A proline wedged between a tryptophan and a histidine sat in a short loop of the target, the Ig-like V-type domain of human NFAT activation molecule 1. The binder was a nanobody, and a script chose replacements in its loops CDR1, CDR2 and CDR3. Each variant was made from, and compared with, the best design so far, called the parent sequence. All structures and effects on binding were a prediction model's presumably reasonable guesses, and none was measured.

Target sequence: LPIMASLANTAISFSCRITYPYTPQFKVFTVSYFHEDLQGQRSPKKPTNCHPGLGTENQSHTLDCQVTLVLPGASATGTYYCSVHWPHSTVRGSGTFILVR

Starting nanobody: EVQLVESGGGLVQPGGSLRLSCAASGFNIDDDTIYWVRQAPGKGLEWVATIFDIFGLKYYVDSVKGRFTISRDNAKKSLYLQMNSLRAEDTAVYYCARDDDDDAGNPRKFEEFQYRGQGTLVTVSS

Predicted starting complex, target first:
Amino acid sequence: LPIMASLANTAISFSCRITYPYTPQFKVFTVSYFHEDLQGQRSPKKPTNCHPGLGTENQSHTLDCQVTLVLPGASATGTYYCSVHWPHSTVRGSGTFILVR
Amino acid sequence: EVQLVESGGGLVQPGGSLRLSCAASGFNIDDDTIYWVRQAPGKGLEWVATIFDIFGLKYYVDSVKGRFTISRDNAKKSLYLQMNSLRAEDTAVYYCARDDDDDAGNPRKFEEFQYRGQGTLVTVSS
């Protein structure tokens, strides 16, 4: 679990790495993000611009998805997750903790 | 409290149509992944359709493509499945289900979804 720190109202980026087989079942997906605050409250999911790239059929592929945020204050402190949406399943990453001061 | 309630099932002849409804409460249907799944007599659960409203995307199992349409009405907090050109093999109990994606890296089986309703029976018979 990566740990990051941010000053309020400055840009910070977290990333998630998505490894998937380049097959018809898995090569189409979208990525969203959300966070959990220190109280365990989960934010709504928001879209990203992350999209699967071109690949070689039946080979393993990796997308490094970077999400850039400007966080307003200490209340935004928490764990930030990517969520990957395939047609038949959704999986979230392990998260990045961001302390905001 | 999260609750999902299916309705709209019934007896219909082959080639007929039904509209299933799923009423949601206790969560924001707009930003969750919601599925229609079905269970034919004596069989396991089968995924039918998915809507990802934040992306405007809809997906269907191949056997229902062109016949079924998933939709949602955010004002009514409701999910719908319009089923046309029904066939005998569509006979099943239909459930709407919410995906619980809180487990990192571990996709869940449909039987493990925390939130689904009691189901609504669709019988397609002449």

The first variant changed F to T at position 55 in CDR2 and D to Y at position 102 in CDR3. Neither old residue had assignable contacts, since the starting nanobody could not be placed reliably on the target. The pair came out behind in the prediction. Its placement was uncertain too, so contacts offered no explanation.

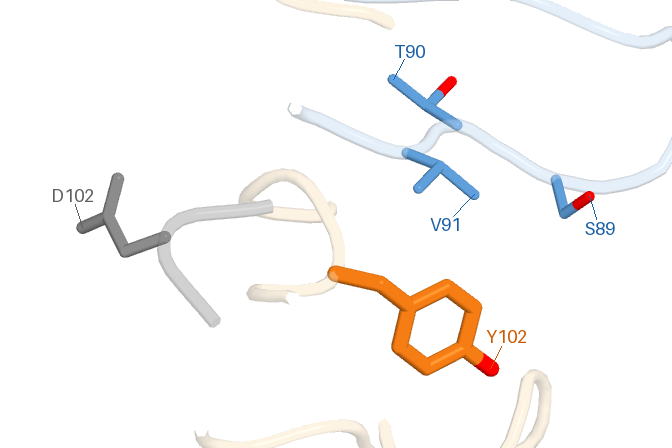
D to Y at position 102 near target S89, T90 and V91, with the old binder laid onto the new pose, the old side chain gray, the new one orange and target residues blue. The close-ups each come from a single predicted structure, whose polar contacts are dashed; some don't hold up in repeat predictions, and the text doesn't count them.

Next came T to A at position 50 in CDR2 and P to S at position 107 in CDR3, again with no known partners for the old residues. The prediction put this variant behind. It had no dependable pose to explain why, and the starting nanobody remained the parent sequence.

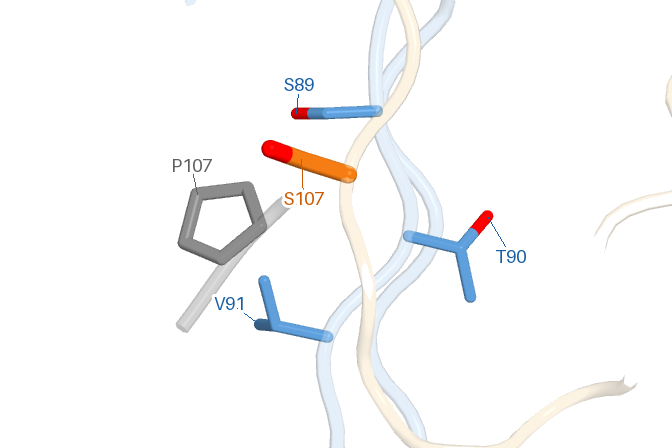
P to S at position 107, with target S89, T90 and V91.

Four replacements followed together: F to N at position 52, I to V at position 54, D to N at position 103 and A to E at position 104. What the old residues touched was likewise unknown. This variant came out ahead in the prediction and became the parent sequence.

An interface could now be read. In CDR2, N52 hydrogen-bonded to target T30, and V54 rested against target S32, K45, K46 and P47. In CDR3, N103 bonded to the backbone of target T90, and E104 lay against target S94. Smaller CDR2 side chains may have let that loop approach, but no single replacement could be credited.

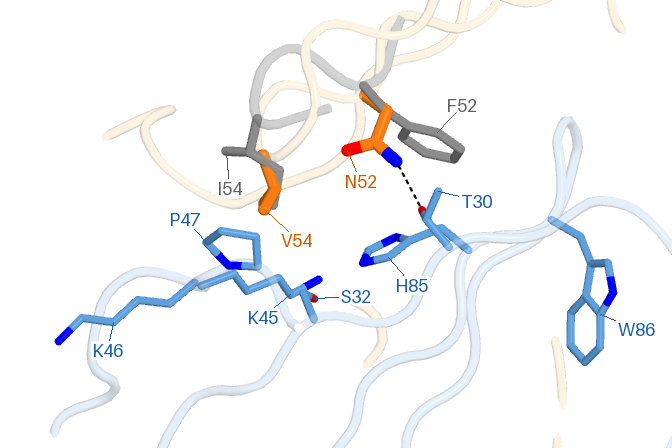
I to V at position 54 and F to N at position 52, with target T30, S32, K45, K46 and P47.

Binder Y59 leaned on target P87, while binder D99 grazed target T90. Changing Y to S at position 59 and D to G at position 99 left the variant far behind in the prediction. It lost its defined placement, perhaps because serine could not cover the proline as an aromatic ring does, or because glycine loosened CDR3.

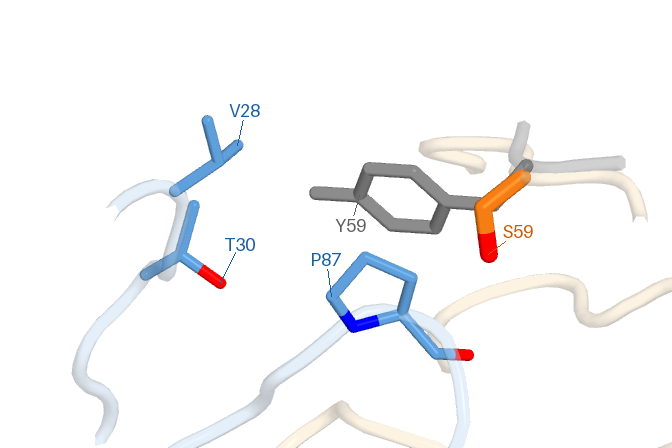
Y to S at position 59, laid onto the earlier design's pose, with target V28, T30 and P87.

The same neighbours of target P87 and T90 were then replaced differently, Y to R at position 59 and D to S at position 99. In the prediction this pair also fell far behind, with no reliable pose. Neither a short nor a long polar side chain seemed to stand in for the tyrosine, although both variants had also given up the aspartate.

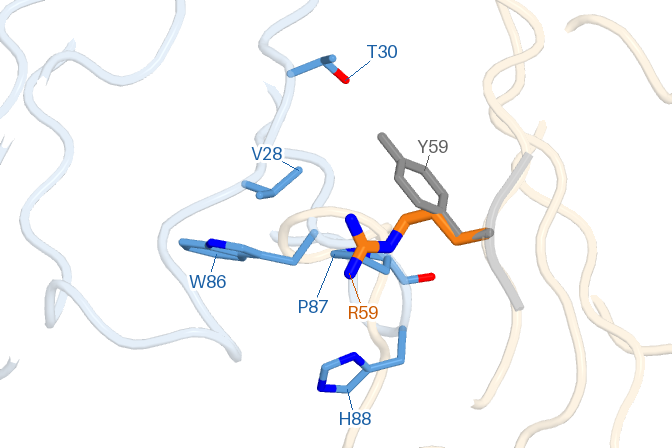
Y to R at position 59, laid onto the earlier design's pose, with target W86, P87 and H88.

Another variant combined F to G at position 55 with E to A at position 104. The phenylalanine had covered target T30, V31 and P47, and the glutamate had met target S94. The result came out far behind in the prediction and could not be positioned with confidence. Stripping side chains from both loops probably removed too much contact, though the glycine may also have made CDR2 too flexible.

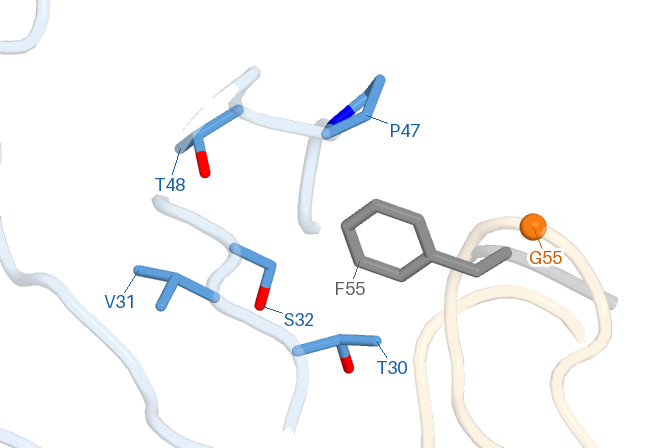
F to G at position 55, with target T30, V31, S32 and P47.

D to Y at position 32 in CDR1 was paired with F to T at position 55. The aspartate had no lasting partner, whereas the phenylalanine lay across target T30, V31 and P47. The prediction placed this variant ahead, and both replacements entered the parent sequence.

Binder Y32 rested on target R42, binder T55 kept the contact with target T30, and binder Y35 gained a hydrogen bond to the backbone of target T90. An aromatic ring suits the flat, charged end of arginine, which may explain the gain. Position 55 evidently did not require a ring, and the same threonine had appeared in a losing variant earlier, so its context mattered.

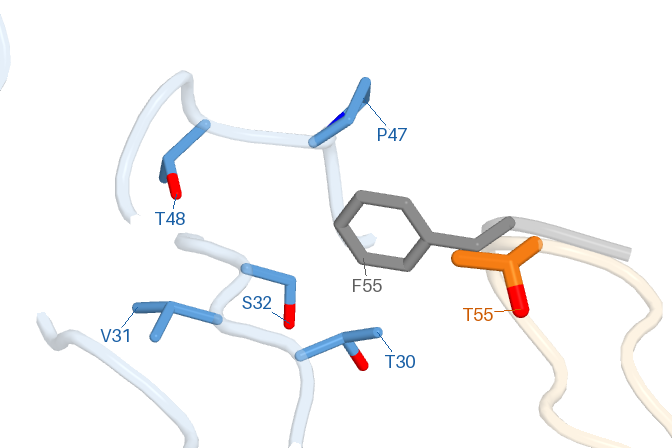
F to T at position 55, with target T30, V31, S32 and P47.

The next replacements were T to D at position 33 and K to L at position 58. The threonine had hydrogen-bonded to target T90, and the lysine had no consistent contact. Together they came out behind in the prediction.

Binder D33 bonded to target H85 and T90, and binder L58 found no partner. Binder F110 reached target H88, but binder T55 left target T30. New hydrogen bonds thus did not guarantee improvement, possibly because burying a carboxylate meant removing its bound water.

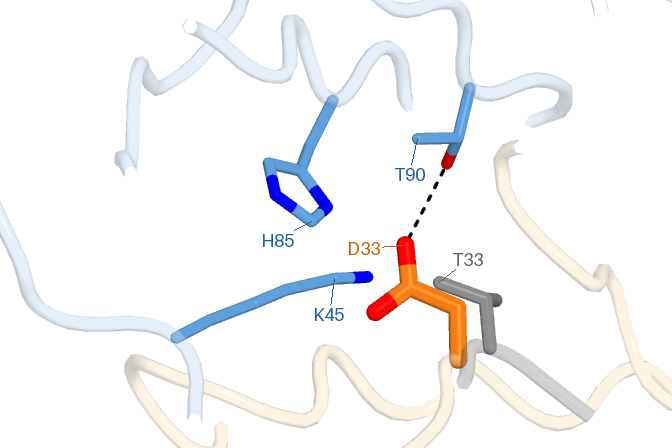
T to D at position 33, with target K45, H85 and T90.

With binder Y32 against target R42 and binder V54 against target S32, K45 and P47, a variant changed Y to F at position 32 and V to N at position 54. It finished behind the parent sequence in the prediction.

Binder F32 held no steady contact, and binder N54 only brushed target K45, K46 and P47. Binder D101 lost its salt bridge to target R42. Binder Y35 and D99 lost their bonds to the backbone of target T90, though the aspartate gained one to its side chain. The tyrosine hydroxyl, the valine's nonpolar surface, or both may have helped seat the loops.

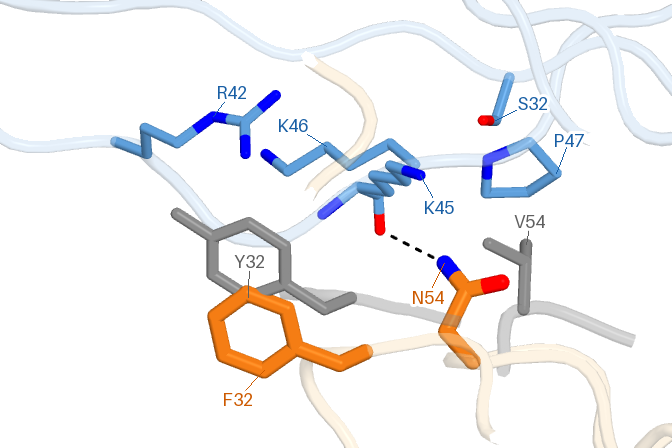
V to N at position 54 and Y to F at position 32, with target S32, R42, K45, K46 and P47.

N to P at position 52 came with N to Y at position 103. The first asparagine had bonded to target T30, while the second had bonded to the backbone of target T90 and R92 and touched target V91. The prediction put the variant far behind.

Binder P52 had no stable partner, and binder Y103 lay on target T90 and V91, pairing backbone to backbone with target R92. Binder D53 and D99 gained contacts with target K45 and T90 respectively, but binder Y32 and T55 lost theirs. Proline cannot donate a hydrogen bond and restricts the backbone, which made it a plausible cause, though the bulky tyrosine could also have shifted the fit.

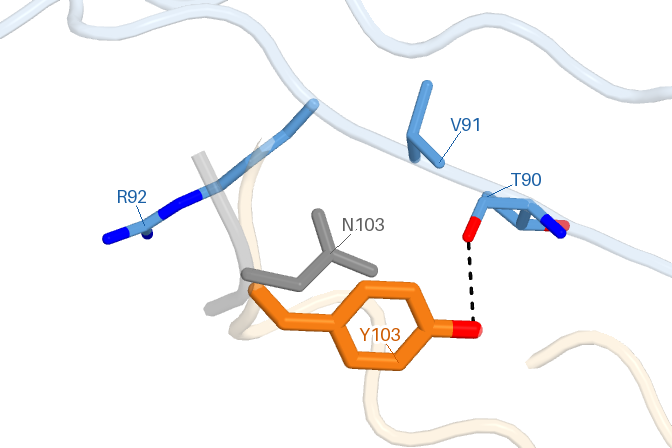
N to Y at position 103, with target T90, V91 and R92.

A broader variant changed D to Q at position 31, Y to W at position 32, D to Y at position 99 and N to Q at position 103. Binder D31 had skimmed target R42, P44 and K45, and binder Y32 had rested on that arginine. Binder D99 and N103 had bonded to the backbone of target T90, the asparagine also engaging target V91 and R92. This set came out behind in the prediction.

Binder Q31 and W32 kept similar contacts, while binder Y99 bonded to the backbone of target H88 and touched target S89. Binder Q103 only grazed target V91 and R92. That looser hold on the strand may have outweighed gains elsewhere, including a salt bridge from binder D102 to target R42.

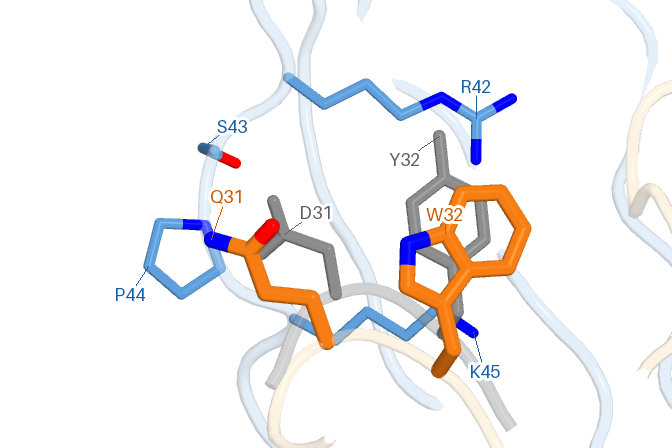
D to Q at position 31 and Y to W at position 32, with target R42, S43, P44 and K45.

Two aspartates without persistent target contacts were replaced next, D to G at position 30 and D to N at position 100. In the prediction the variant came out ahead, and it became the parent sequence.

Binder G30 still had no partner, but the backbone of binder N100 bonded to target R42. Binder Y35 added a bond to the backbone of target S89, and binder D99 engaged target T90 more fully, while binder G105 lost its backbone pairing with target R92. The benefit was probably indirect, with less repulsion within these acidic loops letting them settle better.

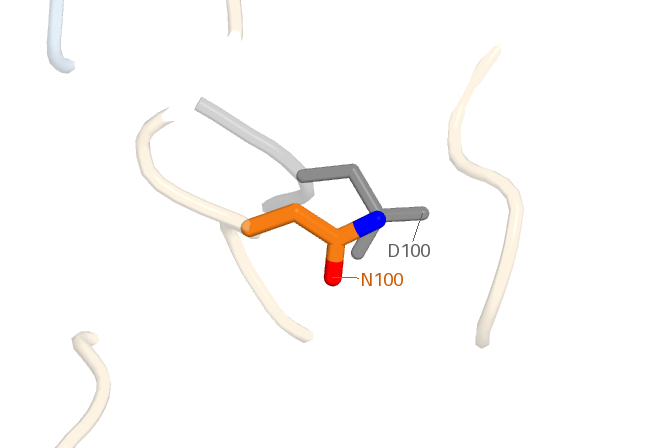
D to N at position 100, with no target residue close enough to be drawn.

Another set comprised D to L at position 31, N to A at position 52, Y to I at position 59 and D to Q at position 101. The first three old residues had contacted target R42, T30 and P87, respectively. Binder D101 had formed salt bridges with target R42 and K45, bonded to target S83 and lain against target F34. The variant landed far behind in the prediction, without a trustworthy pose. Removing the charge between two basic residues was a likely cause, although the other replacements could have contributed.

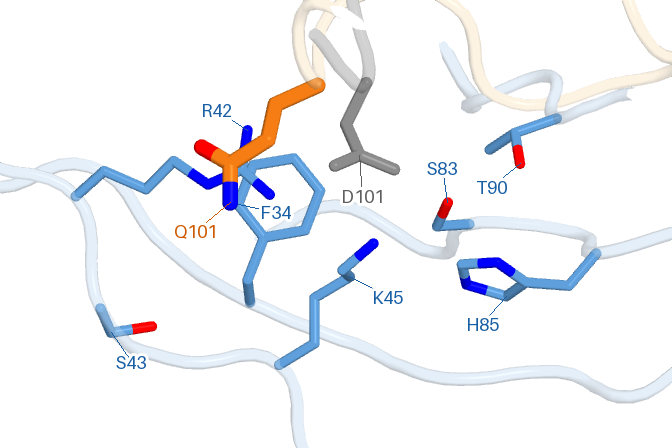
D to Q at position 101, laid onto the earlier design's pose, with target F34, R42, K45 and S83.

Binder T50 hydrogen-bonded to the backbone of target P87, and binder N106 lightly touched target V91. With T to V at position 50 and N to L at position 106, the design came out far behind in the prediction and could no longer be placed reliably. Valine resembles threonine in shape but lacks its hydroxyl, so the missing bond may have mattered, as may the nonpolar leucine in a polar loop.

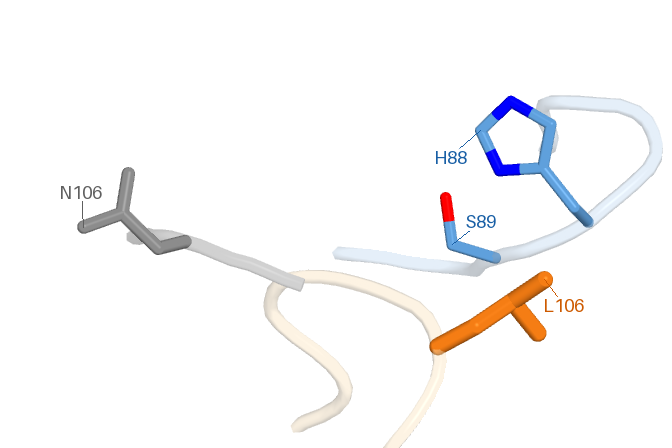
N to L at position 106, laid onto the earlier design's pose, with target H88 and S89.

Y to N at position 35 was combined with D to N at position 99. The tyrosine had lain on target H88 and S89 and bonded to target S89 and T90, while the aspartate had held both backbone and side chain of target T90. The prediction left this pair far behind, with no clear binding geometry. Asparagine was probably too short to replace the tyrosine, and at position 99 it exchanged a hydrogen-bond acceptor for a donor.

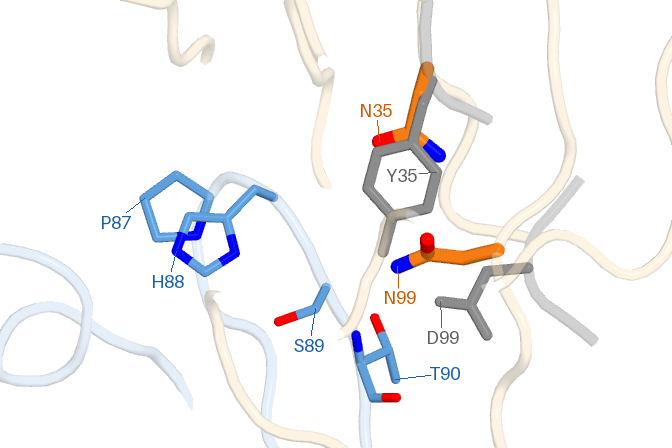
Y to N at position 35 and D to N at position 99, laid onto the earlier design's pose, with target P87, H88, S89 and T90.

A further variant changed T to F at position 50, V to Q at position 54, D to H at position 99 and N to Y at position 100. The valine had nestled against target S32, K45, K46 and P47, and the other three had bonded to target P87, T90 and R42, respectively. It came out far behind in the prediction. No credible pose emerged, perhaps because every new side chain was larger and together they crowded the interface.

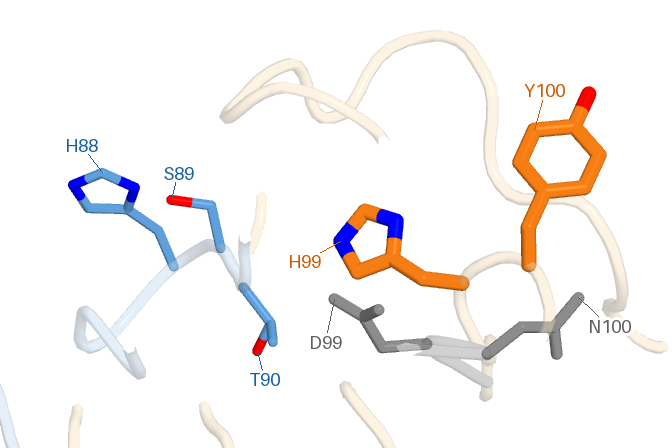
D to H at position 99 and N to Y at position 100, laid onto the earlier design's pose, with target H88, S89 and T90.

The best design overall carried G30, Y32, N52, V54, T55, N100, N103 and E104 as its replacements. It came out far ahead of the starting nanobody in the prediction, with a moderately confident interface.

Final sequence: EVQLVESGGGLVQPGGSLRLSCAASGFNIGDYTIYWVRQAPGKGLEWVATINDVTGLKYYVDSVKGRFTISRDNAKKSLYLQMNSLRAEDTAVYYCARDNDDNEGNPRKFEEFQYRGQGTLVTVSS

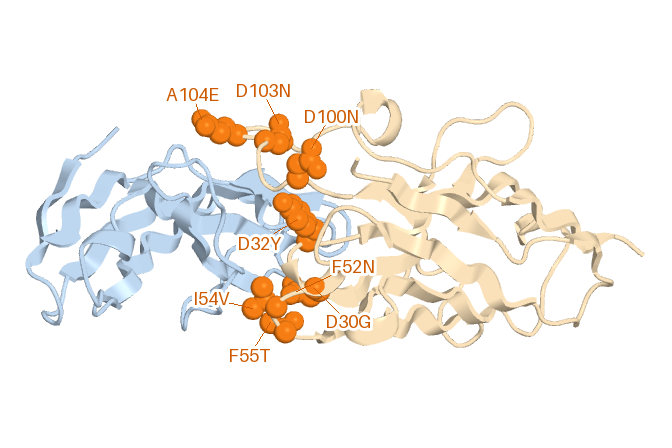
The whole final complex, with the target pale blue, the binder pale orange and side chains that differ from the start as orange spheres.

The predictions favored a binder that met the target stretch from P87 to T90 with aromatic rings and well-placed hydrogen bonds. Binder Y35, Y59 and framework W47 supplied the rings, with a hydroxyl at position 50 and an aspartate at position 99. Further along, binder N103 paired its backbone with target R92. The predictions also favored acids facing basic side chains: binder D101 with target R42 and K45, binder D53 with target K45, and binder E104 with target R92. Tyrosine at position 32 suited target R42, and compact N52, V54 and T55 in CDR2 suited the patch around target T30, S32 and P47.

Because replacements always came in groups, these preferences remained inferences. The predictions argued against removing the rings at positions 35 and 59, neutralizing binder D99 or D101, losing the hydrogen bonds at positions 50 and 52, or putting an amide at position 54. Nor did they favor negative charge everywhere: acids seemed most useful where a target partner stood ready, and were dispensable at positions 30 and 100.